# Designing a minibinder against ATP synthase subunit delta

A helical phenylalanine, with nonpolar side chains and a glutamate nearby, marks this site on ATP synthase subunit delta from a Marinimicrobia bacterium. A 65-residue minibinder faces it with two helices. All structures and binding effects here are computed and would need experiments to confirm them.

Target sequence: MKKNREVNKYVGAVFAVAEKSGQLSEVSLHLNTLLMMYKTSPELRLFLQSRRISLENKSKILQVVLKDVLSEFGFELLFQLLNDGRVQLLEEIIKRVQFLIDSKSGAMKITVSTTSPLNDNELDDLVSGIEKKLEKKIEMETIVDPDILGGVKFRIGNTIIDGSIATRLQKLGATLYQ

Starting binder: MSLFTFVFGLATYYISSKGDDSEEILEIILRFVKRFPSPKTIEEVAKALGMSPDELIEKVKKVSQ

A model of the two together, with the target as the first chain:
């Protein structure tokens, strides 16, 4: 009973910040990354839950070790939970926030930059391929950028995905043409 | 994120910033090696910690949980 009320406090705060900043899709992506790391790394869980590593040193270590992996938003949630001694709530908080974001958004907003304009068939194939891979509805906006070399660039909020993901999505689209 | 990325980051911290928590951080690294005791894992982690593979193996045996 007390655990559920504490979880709701964090969920409400996280969702409110994400909503007011207009970054629901970006927050959703970053929280998924953090959740997957938390679930797949017992070493990370041991580190976060250890009482033998000071809060100051946990903060320093996480900022150095995960700076290229987690967003600033993911770090802020982690640090708040560490400071409050509530790291064990992390998974439930992220799952509840994800549920609220999915319920509010309905569709993930993705911006695609390509070297030349996509025709309607190409756009439909790309959208279908991405939706099938992500198992989620998307709303796609396209931009033509002649400076893109040999591929596509995807943007979800402030996160830019470039390179291998673009290549894989194009290969999937080409396969579906056949 | 790969499991190796976090653990190698801990090893880098352990080498460069030893302090009161060094034993706990080393224990976390050793538990990772115990879960993945392949020759490649042992060689790469030992290199990151600045110790021989044989020294690492001996330390992993002492974790014995």

Every mutation is in the binder. Each variant is made from, and compared with, the parent sequence, meaning the best design so far.

## The second helix and the binder's N-terminus

How does Ile28Arg + Arg35Leu affect the bound state?

Result: It is predicted to be destabilised. Ile28 lies against target Glu43, Leu46 and Phe47, while Arg35 touches target Pro42 and forms a salt bridge with Glu43. The variant cannot be placed reliably. Either adding charge to a largely nonpolar contact or removing the bridge could be responsible.

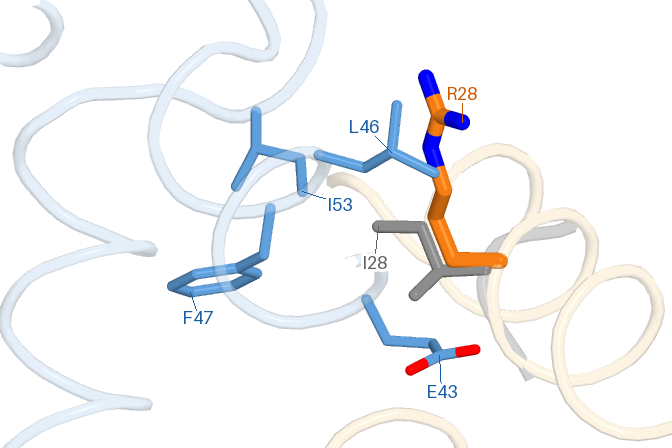
Ile28Arg overlaid on the parent pose near target Glu43, Leu46 and Phe47, with the old side chain gray, the new one orange and target residues blue. Throughout, dashed lines are the polar contacts of just the one model drawn; a bond that most other predictions lack is treated as absent in the text.

Is Asp21Tyr + Ile28Glu deleterious to predicted binding?

Result: Yes, it is modelled as deleterious, and the pose becomes uncertain. Bulky tyrosine replaces an aspartate that touches target Ile53 and hydrogen-bonds to Asn57. Glu28 would bring negative charge near target Glu43, so both mutations are suspect.

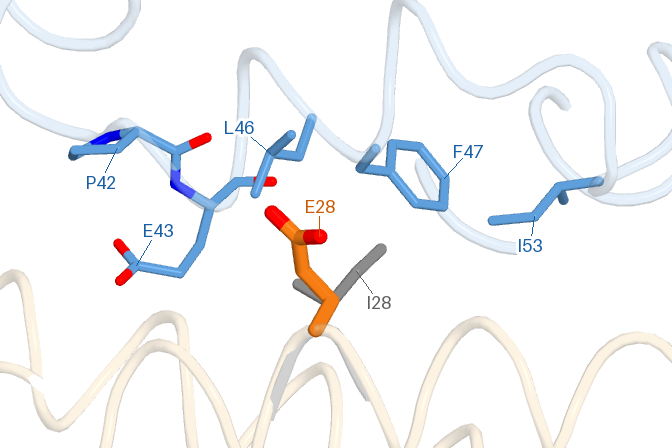
Ile28Glu overlaid on the parent pose near target Glu43, Leu46 and Phe47.

Could Ile25Met + Arg35Lys give the binder a tighter hold?

Result: No, a looser hold is expected, with no dependable pose. Ile25 rests on target Ile53, and methionine is longer and more flexible. Lysine keeps the charge of Arg35 but may pair less well with target Glu43.

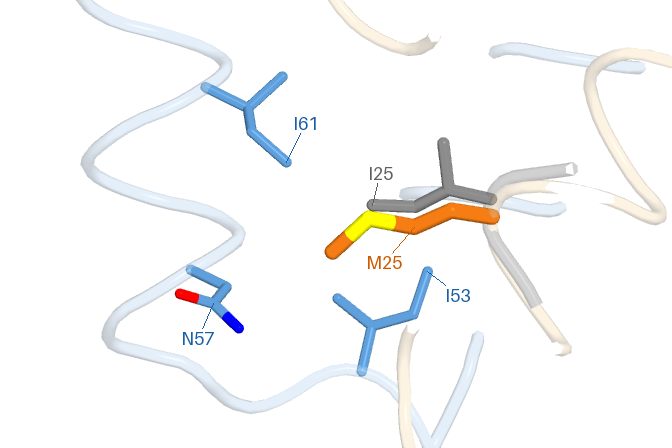
Ile25Met near target Ile53, Asn57 and Ile61.

Where does Ser2Leu + Asp21Glu land relative to the parent sequence?

Result: Above it in predicted binding, so it becomes the parent sequence. Ser2 has no lasting contact, whereas Leu2 reaches target Met37 and Val69. The longer Glu21 keeps the links to target Ile53 and Asn57 and adds hydrogen bonds to Ser54, including its backbone. Either could contribute.

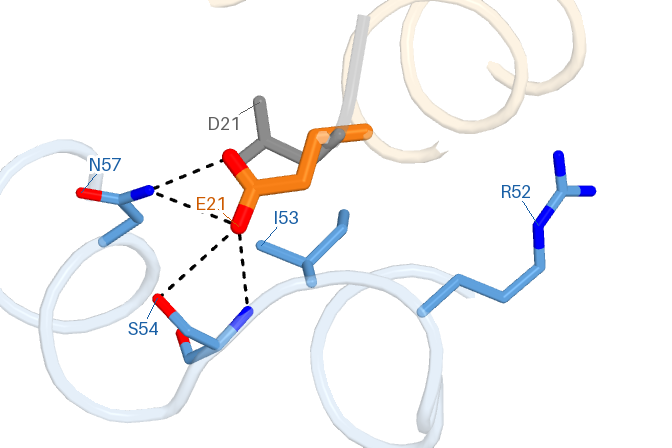
Asp21Glu near target Ile53, Ser54 and Asn57.

Is Asp20Asn + Ile25Phe + Ile28Met worse at binding in the model?

Result: Yes, it is predicted to be far worse, and its placement is unresolved. In the parent sequence Asp20 grazes target Arg52, Ile25 grazes Ile53 and Ile61, and Ile28 meets the Phe47 patch. Lost charge, added bulk and altered shape may all matter.

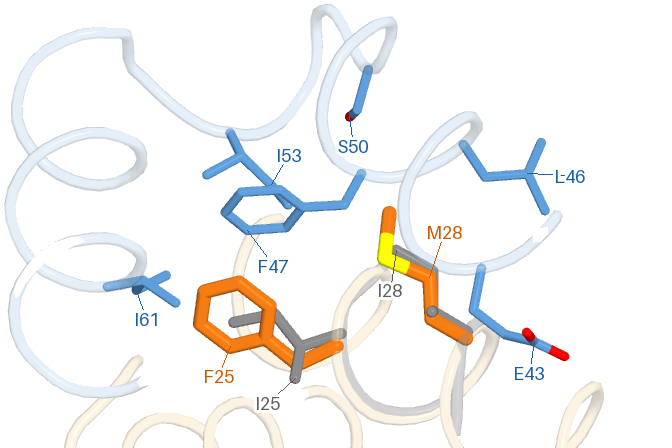
Ile28Met and Ile25Phe overlaid on the parent pose near target Leu46, Phe47, Ile53 and Ile61.

## The helices around target Phe47 and Glu43

What does Leu3Phe + Phe6Glu do to the bound state?

Result: It is computed to be strongly destabilised, with no trustworthy pose. Leu3 touches target Ser41, and Phe6 nestles among target Glu43, Leu44, Phe47 and Val65. Burying a carboxylate there is probably costly, though the larger Phe3 may also interfere.

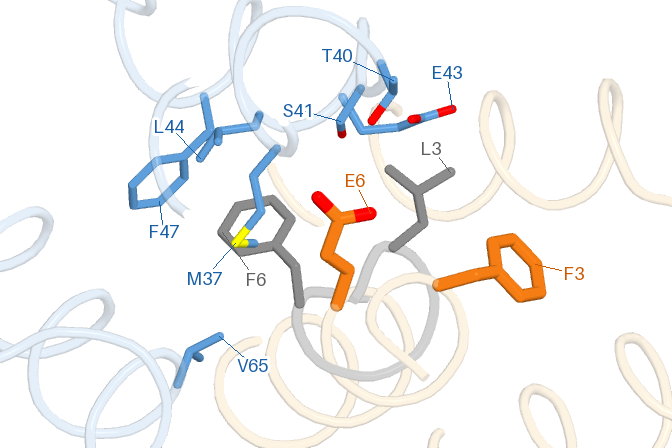
Phe6Glu and Leu3Phe overlaid on the parent pose near target Ser41, Leu44, Phe47 and Val65.

Is Phe6His + Glu23Met + Glu24Pro deleterious?

Result: Yes, severely so in the prediction, which settles on no clear pose. Histidine makes position 6 more polar. Both glutamates form salt bridges with target Arg52 in the parent sequence, and Glu24 also hydrogen-bonds to Ser50. Proline may additionally distort the second helix.

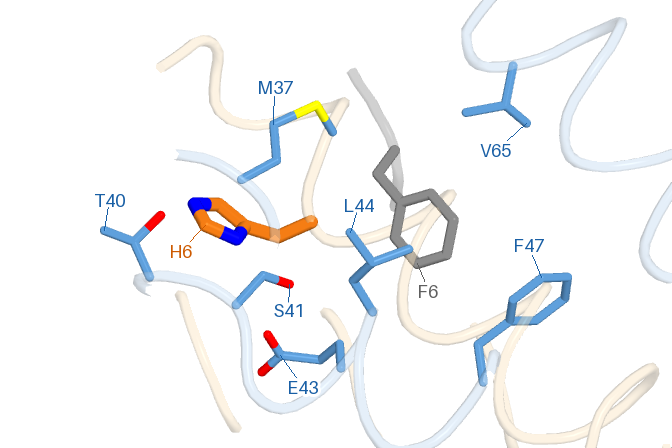
Phe6His overlaid on the parent pose near target Leu44, Phe47 and Val65.

Could Ile28Met alone tighten the hold?

Result: No, the predicted hold is looser and the pose doubtful. Methionine is still nonpolar, so the contact with target Glu43, Leu46 and Phe47 seems to need isoleucine's compact, branched shape. That fits the arginine and glutamate variants too.

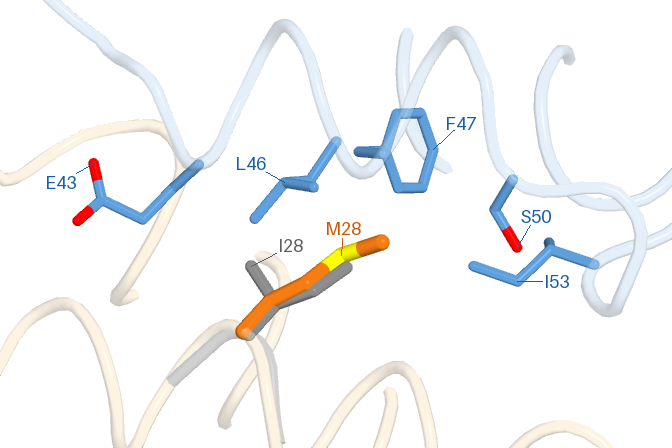
Ile28Met overlaid on the parent pose near target Glu43, Leu46 and Phe47.

Where does Phe32Tyr land?

Result: On par in predicted binding, so the parent sequence stays. Either ring leans on target Glu43, and the added hydroxyl finds no evident partner.

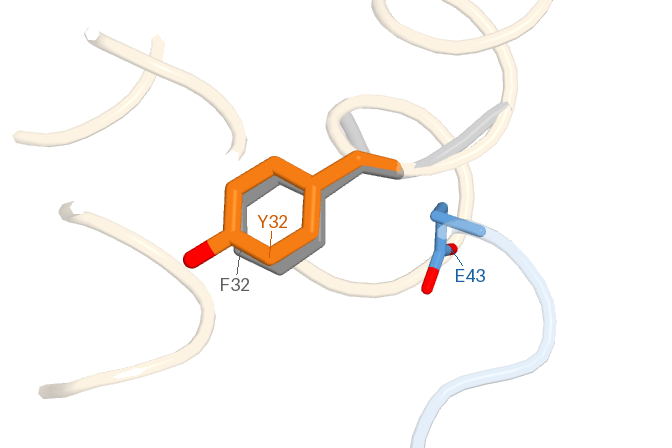
Phe32Tyr beside target Glu43.

Is Arg31His worse at binding in the model?

Result: No, the two are computed to be comparable, and Arg31 stays. Arginine only brushes target Glu43 and Leu46, while histidine hydrogen-bonds to the former and rests on the latter. Other contacts appear, including a salt bridge from binder Glu27 to target Arg52, yet bring no clear gain.

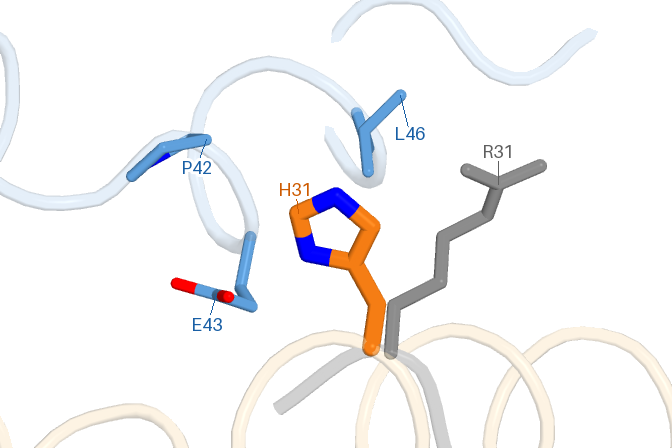
Arg31His near target Pro42, Glu43 and Leu46.

How does Val7Ile + Tyr13His affect the bound state?

Result: It is predicted to be stabilised, and both mutations carry forward. Ile7 reaches target Glu43, where valine has no stable contact. His13 trades tyrosine's hydrogen bond to target Asn57 for close packing and keeps touching Ile61. Binder Leu10 gains target Ile61 and Ile25 gains Ile53, while Leu3 leaves Ser41, suggesting that the helices settle differently.

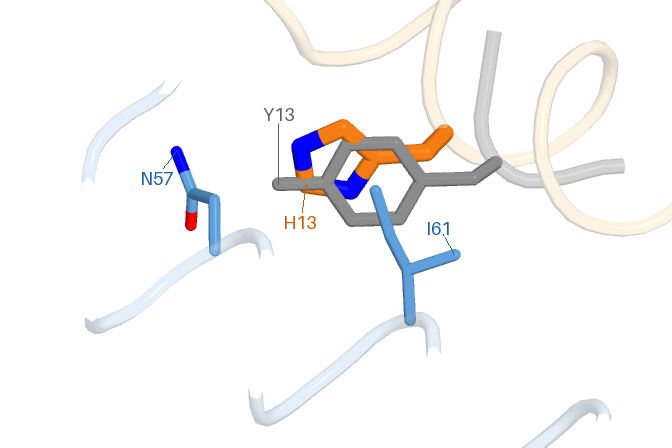
Tyr13His beside target Asn57 and Ile61.

## The N-terminus and the contacts near target Arg52

Is Leu2Ser deleterious?

Result: No, it is modelled as neutral, and Leu2 stays. Serine gives up target Met37 and Val69, but binder Met1 moves onto them and Val65. A nonpolar side chain from either position can apparently cover this patch.

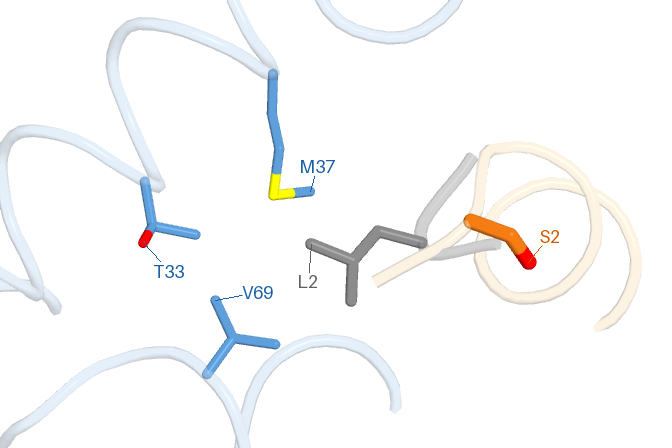
Leu2Ser near target Met37 and Val69.

Could Glu21Ile + Ile25Leu give a tighter hold?

Result: No, a much looser hold is predicted, without a credible pose. Isoleucine cannot reproduce the hydrogen bonds from Glu21 to target Ser54 and Asn57, a plausible cause. Leu25 also changes the shape offered to target Ile53.

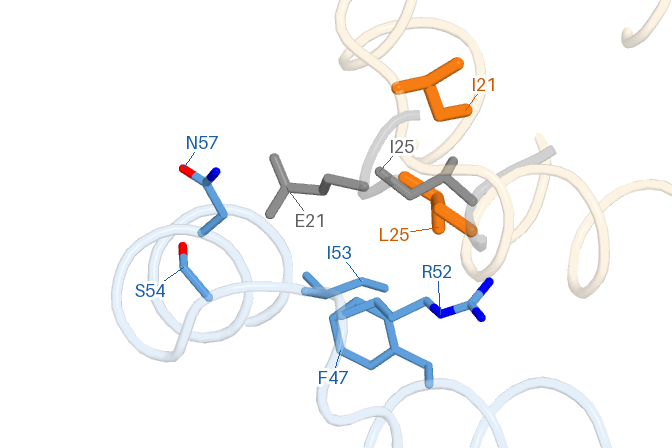
Glu21Ile and Ile25Leu overlaid on the parent pose near target Ile53, Ser54 and Asn57.

Where does Leu2Met + Arg31Ile + Phe32Tyr land?

Result: Below the parent sequence in predicted binding. Met2 still covers target Met37 and Val69. Position 31 switches from target Leu46 to Glu43, and Tyr32 adds a backbone hydrogen bond with Glu43. Removing positive charge near that glutamate might hurt, but the contacts do not settle the cause.

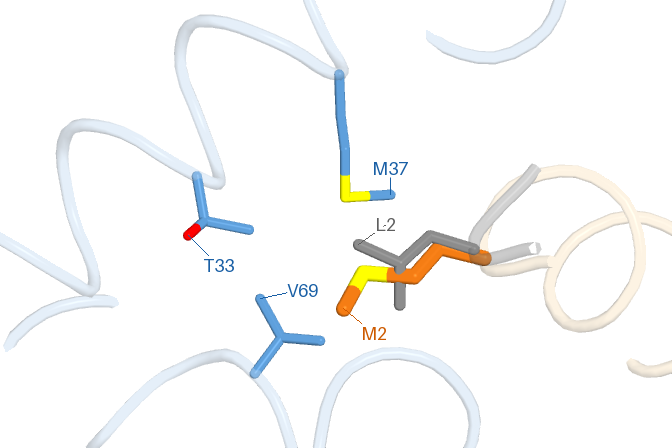
Leu2Met near target Met37 and Val69.

Is Glu24Ile worse at binding in the model?

Result: No, it is predicted to be better and joins the parent sequence. Isoleucine gives up the hydrogen bond to target Ser50 but stays against Arg52 and Ile53, while binder Asp20 and Glu23 gain salt bridges to Arg52. A nonpolar side chain probably suits Ile53 and the arginine's hydrocarbon stem, leaving the charged tip to neighbouring acids.

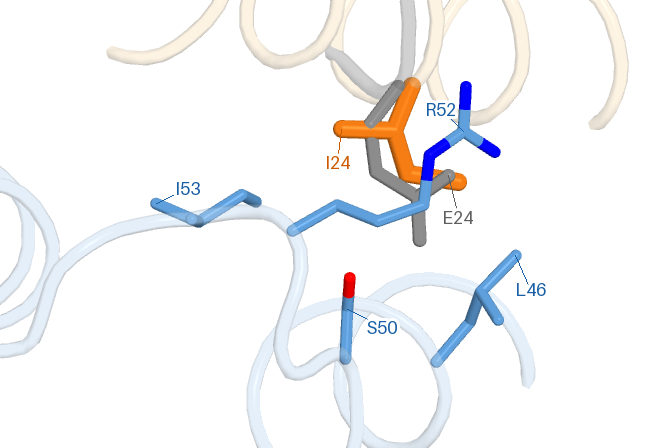
Glu24Ile near target Ser50, Arg52 and Ile53.

What does Met1Ser + Thr5Lys + Phe32Tyr do to the bound state?

Result: It is computed to be stabilised, and all three mutations are kept. Neither Met1 nor Ser1 holds a contact here, Lys5 only skims the target Val65 that threonine rests on, and Tyr32 stays on Glu43. Binder Leu3 regains target Ser41, and Phe6 exchanges Glu43 for Met37. That more nonpolar setting may help, but no single mutation can be credited.

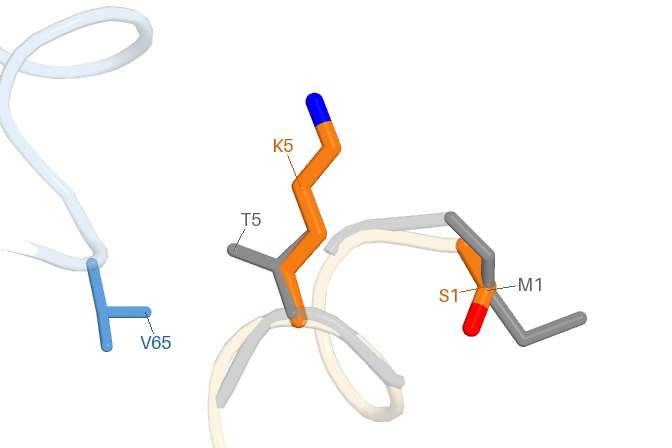
Thr5Lys and Met1Ser, with target Val65.

Is Glu21Asp + Glu23Lys deleterious?

Result: No, it is predicted to be neutral, and the parent sequence stays. Asp21 keeps target Ile53 and the Asn57 hydrogen bond but loses Ser54. Positions 20 and 23 both lose their salt bridges to target Arg52. New contacts from binder Phe6 to target Glu43 and Ile25 to Phe47 may compensate.

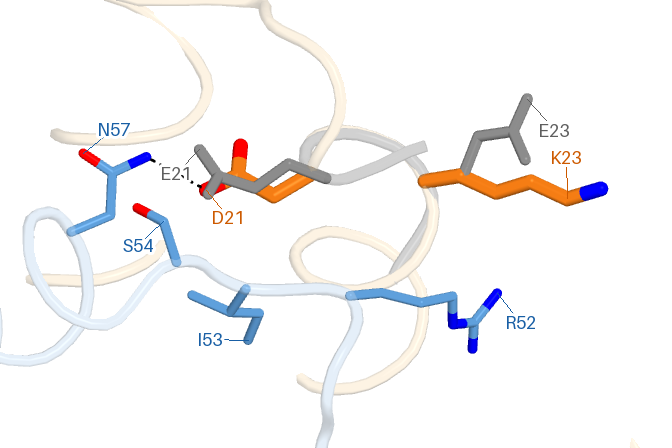
Glu21Asp and Glu23Lys near target Arg52, Ser54 and Asn57.

## What the target wants

The best design carries Met1Ser + Ser2Leu + Thr5Lys + Val7Ile + Tyr13His + Asp21Glu + Glu24Ile + Phe32Tyr. It is predicted to bind far better than the starting binder, and its interface is modelled with confidence.

Final binder: SLLFKFIFGLATHYISSKGDESEIILEIILRYVKRFPSPKTIEEVAKALGMSPDELIEKVKKVSQ

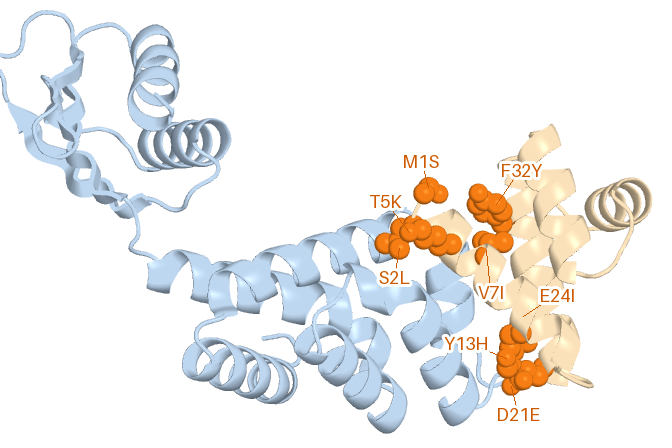
The final complex, with the target pale blue, the binder pale orange and side chains that differ from the start as orange spheres.

The predictions favor a nonpolar core around target Phe47, supplied by binder Phe6, Leu10 and Ile28. On the first helix, they favor a nonpolar residue near the N-terminus to cover target Met37 and Val69, and Ile7 and His13 as a pair. On the second, they favor Ile24 and Ile25 against target Ile53, and an acid at position 21 to hydrogen-bond with Asn57. Binder Arg35 pairs with target Glu43, though its contribution is never isolated. Position 32 accepts phenylalanine or tyrosine, and the salt bridges to target Arg52 appear dispensable.

The clearest thing to avoid is replacing Ile28, even with methionine. Polar residues at position 6, nonpolar or aromatic ones at 21, proline at 24 and replacements of Ile25 or Arg35 are also disfavored, although that evidence comes only from combined mutations.